A binder for this histidine phosphatase family protein from Bacillales faced a chemically mixed site, where charged side chains lay among leucine, valine and tyrosine, and glycine-containing loops exposed their backbone. Covering such a surface displaces water, which favors nonpolar contact but leaves buried polar groups in need of partners.

The target sequence was: MTSICLIRHGETDWNKKGILQGTKDTPLNSNGIIQAHQCSEFLKNSQWDILATSPLQRAKQTAQIINNNHNIPLIEVKKFMERHYGDAEGMTVEERNTKFPDQKYRDQETWTDLQERSMEGLYELHERFTNQKILLVSHGAVINAILATLSNGEIGTGKTVLRNTCMNHLHFHGKWSIEQYNVVSHLSQYNDQENIVHY

The starting minibinder, 81 residues long, was: MSDEPTSAAELFDDVLRRLRESPEAAREAVRRLVRYLDEIGDEDLAIGVADAFRDAPGGEAGDALARAVLTRDPSLFDQLR

Co-folded model of the target and the binder:
């Protein structure tokens, strides 16, 4: 049985400021580094075979920090890059409202294309690392696309607030399925933060 | 604590539920959702919510909801009759 723990990268300054990132190569901020270390500490008592990551800096930094406690092979997988938001990338809400009054962005990756490449990536990981335990660091839109596809729309897309460094446990048993999603128990030592303590 | 919806999913579903009654009935639910998204500040989530509304209910109502969410301006929905 192939298993994946799918992790959203740590916080960036653009997350905090509400700036649309997409394929822009932003780094973790200081809080994001702390989050990645907390995630690494939580995972250190479990065994993993491979660490896969989006090539974007914020995901790769998160993966490298997690790997400090595991020292397993680290690979980059382009299929897990964040959704491309076209010419809206790098813009605040106010800038997009001014530039795109219809809120339609040139060259934005479609939801269907995002779902397709994300699922192709999961099947490729299964084929390449059959019956192995995989850590995968990716992005909010990618993880939501996977969750929506695997749940037939019950979770993910527009319904799930994925926290930075949240964990989502998937397994392959003839098909990919969700065991747990949006797990943030490693962040519970910051219980007073609304984004960490979900309700 | 509060009896109000407290998650993106609950707020989204509340908008759709009240919209089945009328656009007027949904106006406060739309404001709550927009306020929640503004507080979260997650643009990936906001775009996902907008895509979901353009898919269901779709049409004119779906577009008005998507634009209200993406602009953070619920008054764009108030004009729907």
């Amino acid at each position: 049985m192939t298993s994946i723990c799918l992790i959203r990268h740590g916080e960036t300054d653009w997350n905090k400021k509400g700036i649309l990132q997409g394929t822009k190569d932003t780094p973790l901020n200081s809080n994001g580094i702390i989050q990645a270390h907390q995630c690494s500490e939580f995972l250190k008592n479990s065994q993993w075979d491979i660490l896969a990551t989006s090539p974007l800096q914020r995901a790769k930094q998160t993966a490298q920090i997690i790997n400090n406690n595991h020292n397993i092979p680290l690979i980059e997988v382009k299929k897990f890059m964040e959704r491309h938001y076209g010419d809206a990338e790098g813009m605040t809400v106010e800038e997009r409202n001014t530039k795109f009054p219809d809120q339609k962005y040139r060259d934005q990756e479609t939801w269907t294309d995002l779902q397709e490449r994300s699922m192709e990536g999961l099947y490729e990981l299964h084929e390449r690392f059959t019956n192995q335990k995989i850590l995968l660091v990716s992005h909010g839109a990618v993880i939501n696309a996977i969750l929506a596809t695997l749940s037939n729309g019950e979770i993910g897309t527009g319904k799930t607030v994925l926290r930075n460094t949240c964990m989502n446990h998937l397994h392959f048993h003839g098909k990919w399925s969700i065991e747990q999603y949006n797990v943030v128990s490693h962040l519970s030592q910051y219980n007073d933060q609304e984004n960490i303590v979900h309700y | 604590m509060s009896d109000e919806p407290t998650s993106a999913a609950e707020l989204f579903d509340d908008v759709l539920r009240r919209l089945r009654e009328s656009p007027e009935a949904a106006r406060e639910a739309v404001r709550r959702l927009v306020r929640y998204l503004d507080e979260i500040g997650d643009e990936d989530l906001a775009i996902g919510v907008a895509d979901a509304f353009r898919d269901a209910p779709g049409g004119e109502a779906g577009d008005a909801l998507a634009r209200a969410v993406l602009t953070r301006d619920p008054s764009l929905f108030d004009q729907l009759r």

All structures and effects described here came from calculations on the interface, with nothing measured in a laboratory. In the starting model, the binder's third helix supplied much of the contact, flanked by its first and fourth helices. Each round began from the best sequence so far, the working design.

Round 1 paired p.Asp51Glu with p.Arg72Trp, and predicted affinity was far lower. Binder Asp51 had formed a salt bridge with target Arg83, while the loop residue Arg72 had rested against target Val93. The variant could not be placed reliably, and either the longer acid or the bulky ring might have been responsible.

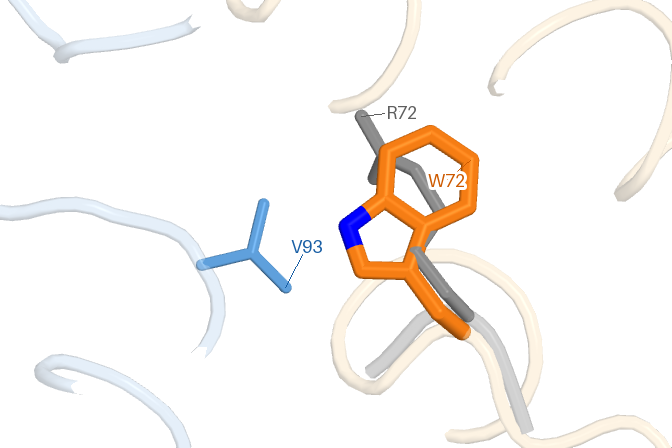
The p.Arg72Trp replacement is overlaid on the earlier pose, with the old side chain gray, the new one orange and target Val93 blue. Here and below, any dashes link polar atoms that lie close in one sampled model; the discussion ignores those that don't recur across predictions.

In round 2, p.Val69Phe and p.Thr71Glu brought a large predicted loss. In the binder's fourth helix, Val69 had lacked a steady partner, but Thr71 had touched target Asn97 and Gln103, hydrogen-bonding to the former through its backbone. No dependable complex emerged to separate the two effects.

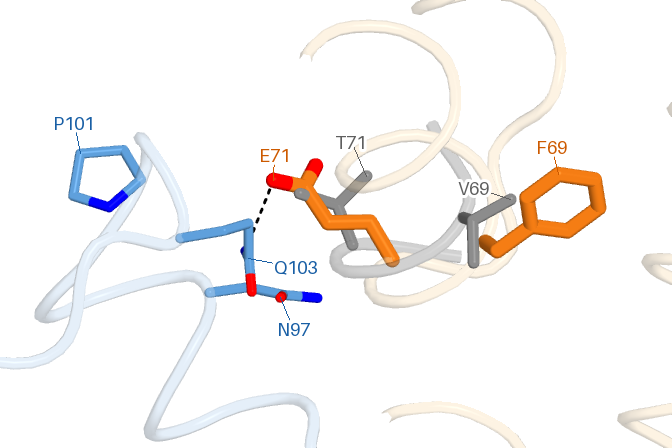
Replacements p.Thr71Glu and p.Val69Phe appear with target Asn97, Pro101 and Gln103.

Round 3, p.Ser7Val with p.Leu70Thr, was predicted to be strongly deleterious. Binder Ser7 had made no lasting contact, whereas Leu70 had leaned on target Gln103. The shorter threonine may have given up that support, although the variant's position was uncertain.

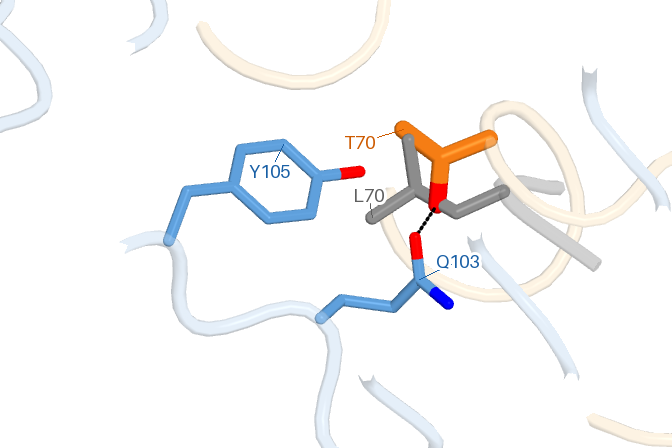
The p.Leu70Thr replacement is shown with target Gln103 and Tyr105.

Round 4 tried p.Arg67Lys, which was predicted to be neutral. The fourth-helix arginine had held no steady contact, and lysine kept its charge while only grazing target Asp102. Binder Asp44 lost its packing against target Tyr85. The starting sequence remained the working design.

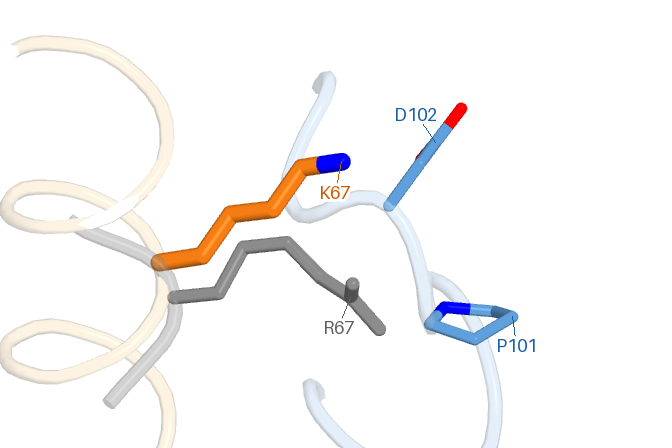
Target Pro101 and Asp102 are drawn beside p.Arg67Lys.

Round 5 combined p.Phe12Ile and p.Thr71Ser for a large predicted gain, and both were carried forward. In the binder's first helix, Phe12 had lain against target Lys159, whereas Ile12 merely brushed target Gly158. Binder Ser71 kept the backbone hydrogen bond to target Asn97 but shed threonine's packing.

Elsewhere, binder Arg54 gained hydrogen bonds to the backbone of target Asp102 and Gln103 and settled against Lys104 in the same loop. Binder Ala9 lost its backbone hydrogen bond to target Lys159, and binder Glu43 its packing against target Arg96. The smaller side chains perhaps let the binder reseat itself, but neither could be credited alone.

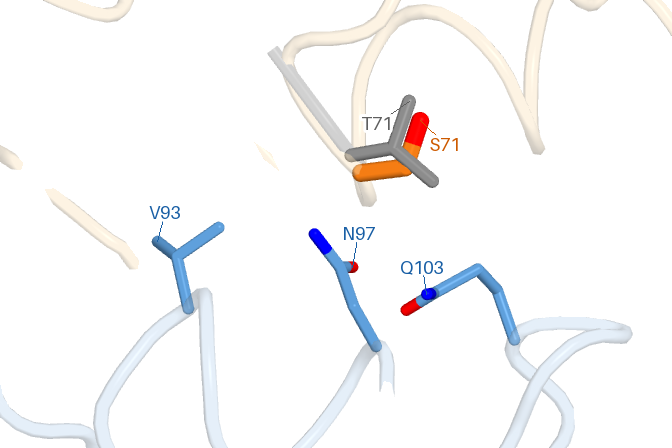
The p.Thr71Ser replacement appears with target Val93, Asn97 and Gln103.

With p.Glu43His and p.Asp44Tyr, the round 6 variant was predicted to bind far worse. In the binder's third helix, Glu43 had formed a salt bridge with target Arg96, and Asp44 a hydrogen bond with target Tyr85. Swapping both acids for rings plausibly disrupted these links, though no trustworthy arrangement was found.

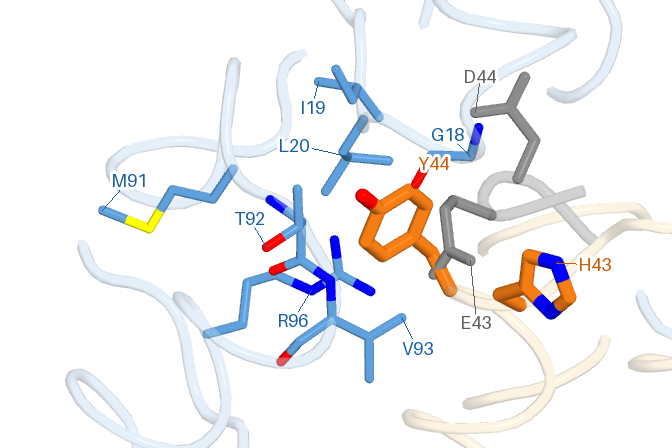
Overlaid on the earlier pose, p.Asp44Tyr and p.Glu43His appear with target Gly18, Leu20, Val93 and Arg96.

Round 7 introduced p.Gly41Ile and p.Glu43Thr, and predicted affinity was lower. Binder Ile41, like the loop glycine before it, only skimmed the target around Asn15 and Gly18. Binder Thr43 still touched target Leu20 and hydrogen-bonded to the backbone of target Gly18, which apparently did not repay the lost salt bridge.

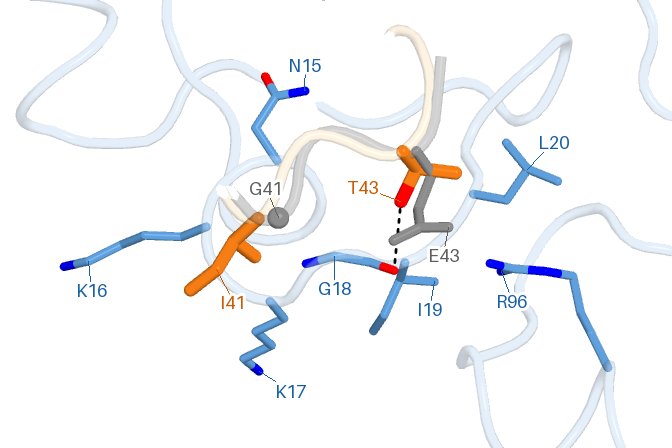
Replacements p.Glu43Thr and p.Gly41Ile are shown with target Asn15, Gly18, Leu20 and Arg96.

In round 8, p.Leu11Arg was predicted to be very harmful. Binder Leu11 had no steady target contact and the variant had no reliable placement, so contacts offered no explanation. A charge here might have disturbed how the first helix sat within the binder.

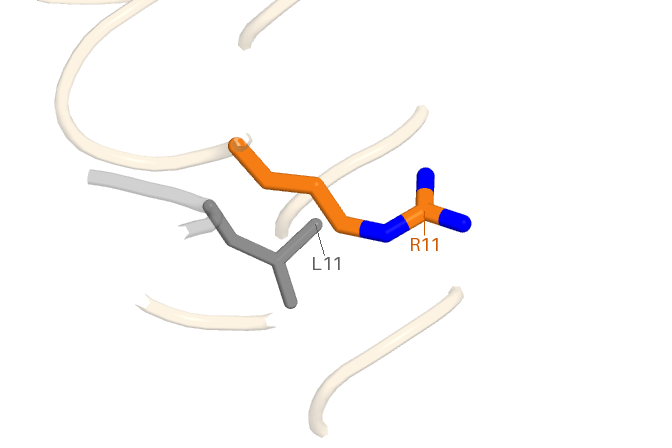
The p.Leu11Arg replacement is overlaid on the earlier pose, with no target residue near enough to draw.

Round 9 joined p.Leu45Met to p.Gly48His, giving a large predicted loss. Binder Leu45 had lain against target Gly158 and Val161; methionine touched target Gly140, Val161 and Leu162. Histidine reached target Trp111 and Asn144, where glycine had only grazed the target's Thr157 and Gly158. Despite these new contacts, binder Asp44 lost its hydrogen bond to target Tyr85, suggesting that added bulk displaced the third helix.

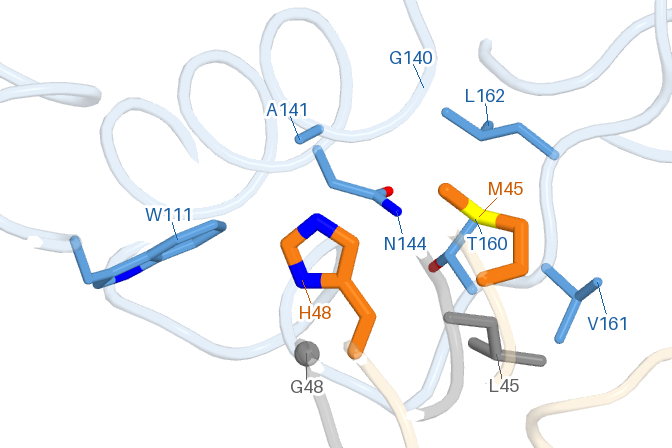
Target Trp111, Gly140, Asn144, Val161 and Leu162 are drawn around p.Leu45Met and p.Gly48His.

Predicted affinity was much lower with p.Ile47Arg in round 10. Binder Ile47, on the third helix, had nestled against target Leu20 and Tyr85. The variant found no convincing fit, probably because a long, charged side chain suited this nonpolar patch poorly.

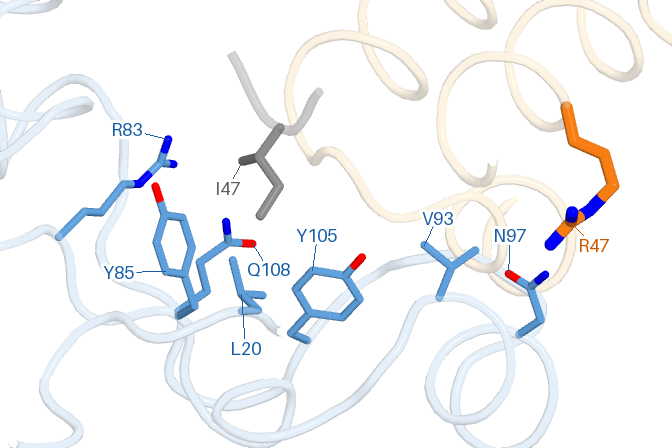
Laid onto the earlier pose, p.Ile47Arg appears with target Leu20, Arg83 and Tyr85.

Round 11 tested p.Arg54Ala and p.Arg67Asp, together predicted to be highly deleterious. In the working design, both arginines had engaged target Asp102 and Gln103. The new geometry was uncertain, but alanine could not supply arginine's side-chain hydrogen bonds, and aspartate may have repelled target Asp102.

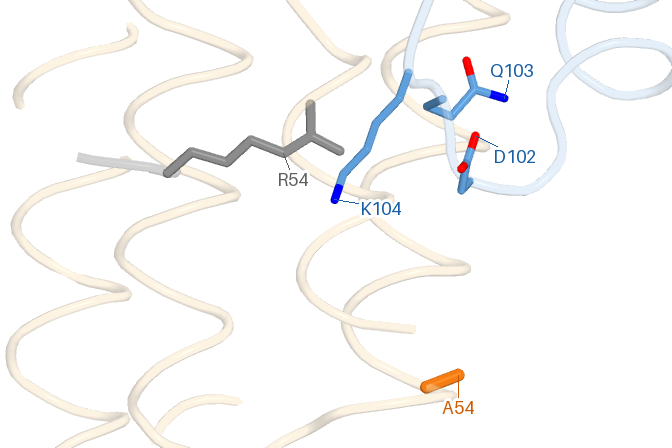
The p.Arg54Ala replacement is superimposed on the earlier pose beside target Asp102, Gln103 and Lys104.

The round 12 variant, carrying p.Leu45Lys and p.Gly48Pro, was predicted to bind worse. Lysine traded leucine's packing for a position near the like charge of target Arg8, while proline, which tends to distort helices, made only glancing contact. A new salt bridge from binder Asp13 to target Lys159 seemingly could not offset this and the loss of binder Asp44's hydrogen bond.

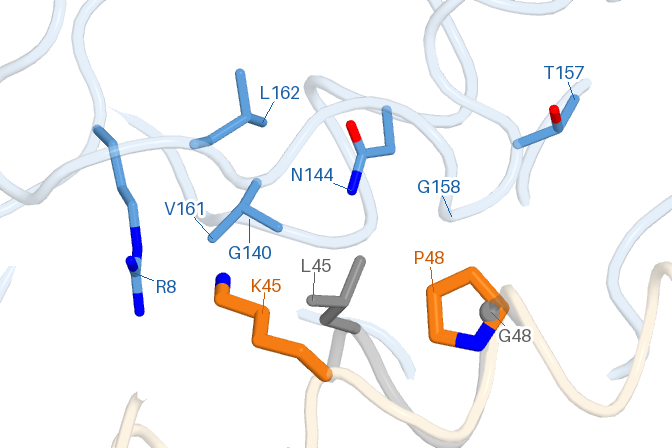
Replacements p.Leu45Lys and p.Gly48Pro appear with target Arg8, Asn144, Gly158 and Val161.

Round 13 made p.Glu43Gln alone, and the predicted loss was large. Glutamine preserved glutamate's shape but not its charge, so the salt bridge to target Arg96 was the likely casualty. With no credible complex, it remained unclear why the earlier threonine-containing pair had cost less.

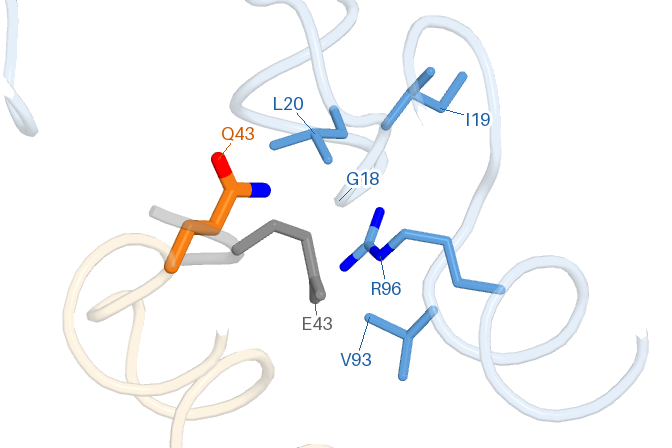
The p.Glu43Gln replacement is shown with target Gly18, Leu20 and Arg96.

In round 14, p.Leu45Lys with p.Arg54Gln was predicted to be severely harmful. The pair removed the leucine beside target Val161 and the arginine that gripped the target backbone at Asp102 and Gln103. Both may have mattered, but the binding arrangement was unresolved.

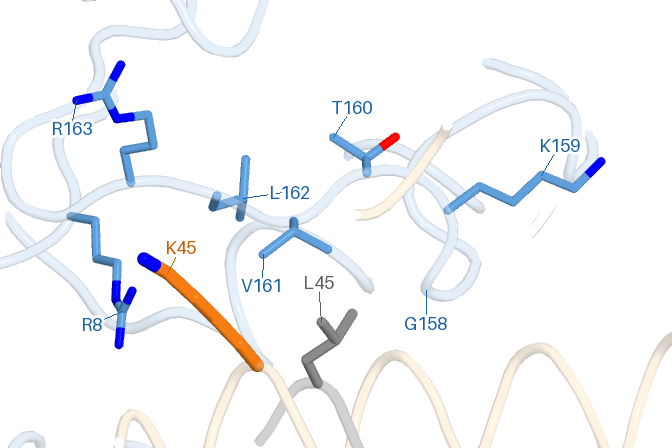
Target Arg8, Gly158 and Val161 are drawn near p.Leu45Lys.

Round 15 brought p.Ala9Asn and p.Asp44Arg, with far lower predicted affinity. Binder Asp44 had sat near the like charge of target Glu82, so reversal might have seemed attractive. However, it risked the hydrogen bond to target Tyr85, while asparagine enlarged a small residue adjoining target Lys159. No secure placement showed which mattered.

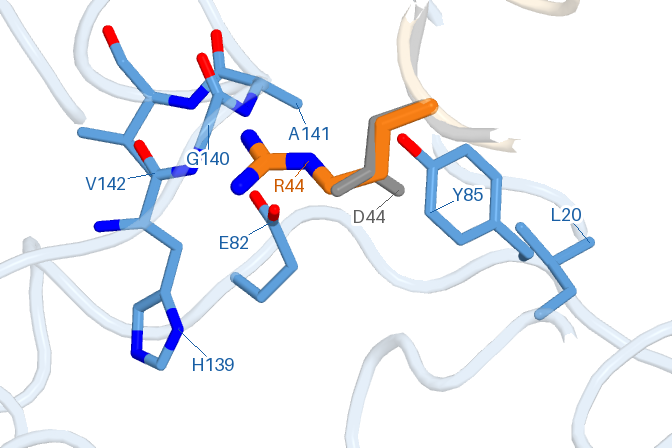
Overlaid on the earlier pose, p.Asp44Arg appears with target Glu82, Tyr85 and His139.

For p.Ala9Gln and p.Arg72Val in round 16, the result was a large predicted loss. The original side chains had touched target Lys159 and Val93, respectively. Crowding at the first or lost reach at the second was possible, but the modelled complex was too uncertain to tell.

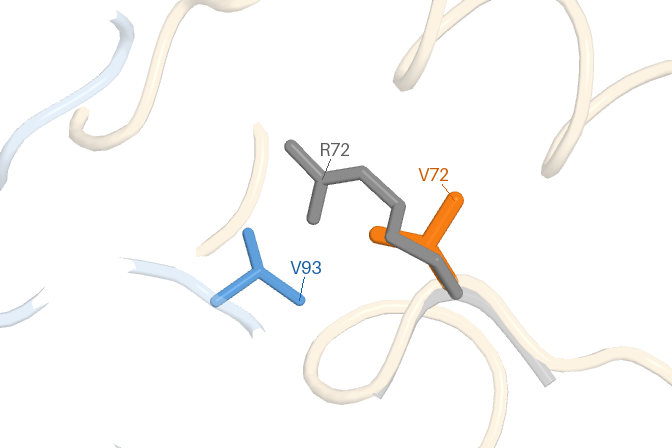
The p.Arg72Val replacement is laid onto the earlier pose beside target Val93.

Round 17's p.Ile47Ser variant was predicted to bind much worse. It had no dependable orientation, and small, polar serine presumably could not cover target Leu20 and Tyr85 as isoleucine had. Together with the arginine result, this pointed to a need for nonpolar bulk.

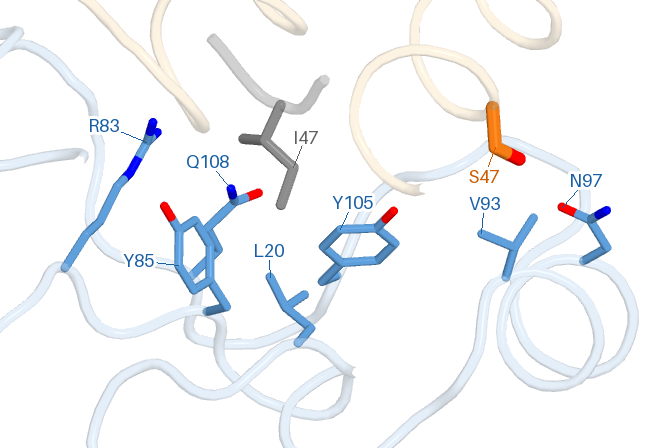
Superimposed on the earlier pose, p.Ile47Ser appears with target Leu20, Arg83 and Tyr85.

In round 18, p.Ala52Arg was predicted to be beneficial and was kept. The third-helix alanine had made no steady contact, but arginine hydrogen-bonded to the backbone of target Gly153 and Thr157 and lay along target Lys159. Its reach and hydrogen-bond donors apparently outweighed the nearby like charge of that lysine.

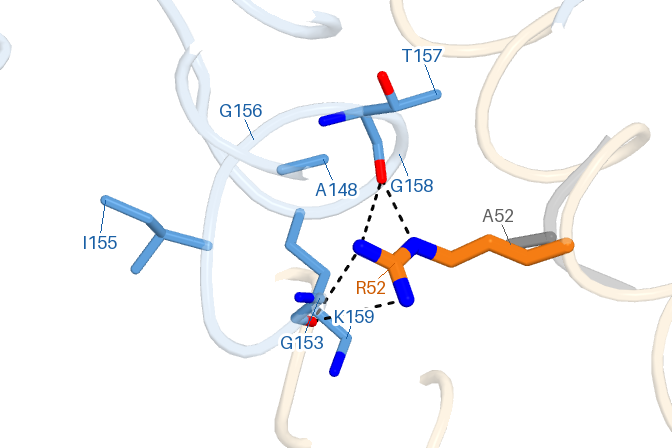
The p.Ala52Arg replacement is shown with target Gly153, Thr157 and Lys159.

The best design overall carried p.Phe12Ile, p.Ala52Arg and p.Thr71Ser, with a confidently modelled interface and far higher predicted affinity than the start. Its sequence was: MSDEPTSAAELIDDVLRRLRESPEAAREAVRRLVRYLDEIGDEDLAIGVADRFRDAPGGEAGDALARAVLSRDPSLFDQLR

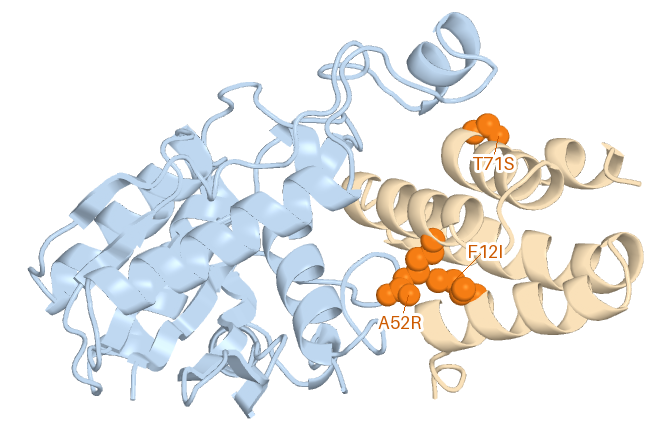
The whole final complex shows the target in pale blue and the binder in pale orange, with side chains that differ from the start as orange spheres.

Taken together, the predictions favored a binder anchored by its third helix, with an acid at position 43 for target Arg96, nonpolar bulk at 47 for target Leu20 and Tyr85, and arginine at 52 to reach exposed loop backbone. Paired replacements gave less direct support for retaining binder Asp44 and Asp51, facing target Tyr85 and Arg83, along with the binder's nonpolar Leu45, tiny Gly48 and hydrogen-bonding Arg54. Smaller side chains at binder positions 12 and 71 were favored as a pair. The predictions argued against neutralizing binder position 43, putting charge at 11, 45 or 47, making 47 small and polar, or adding contacts at the expense of established polar links.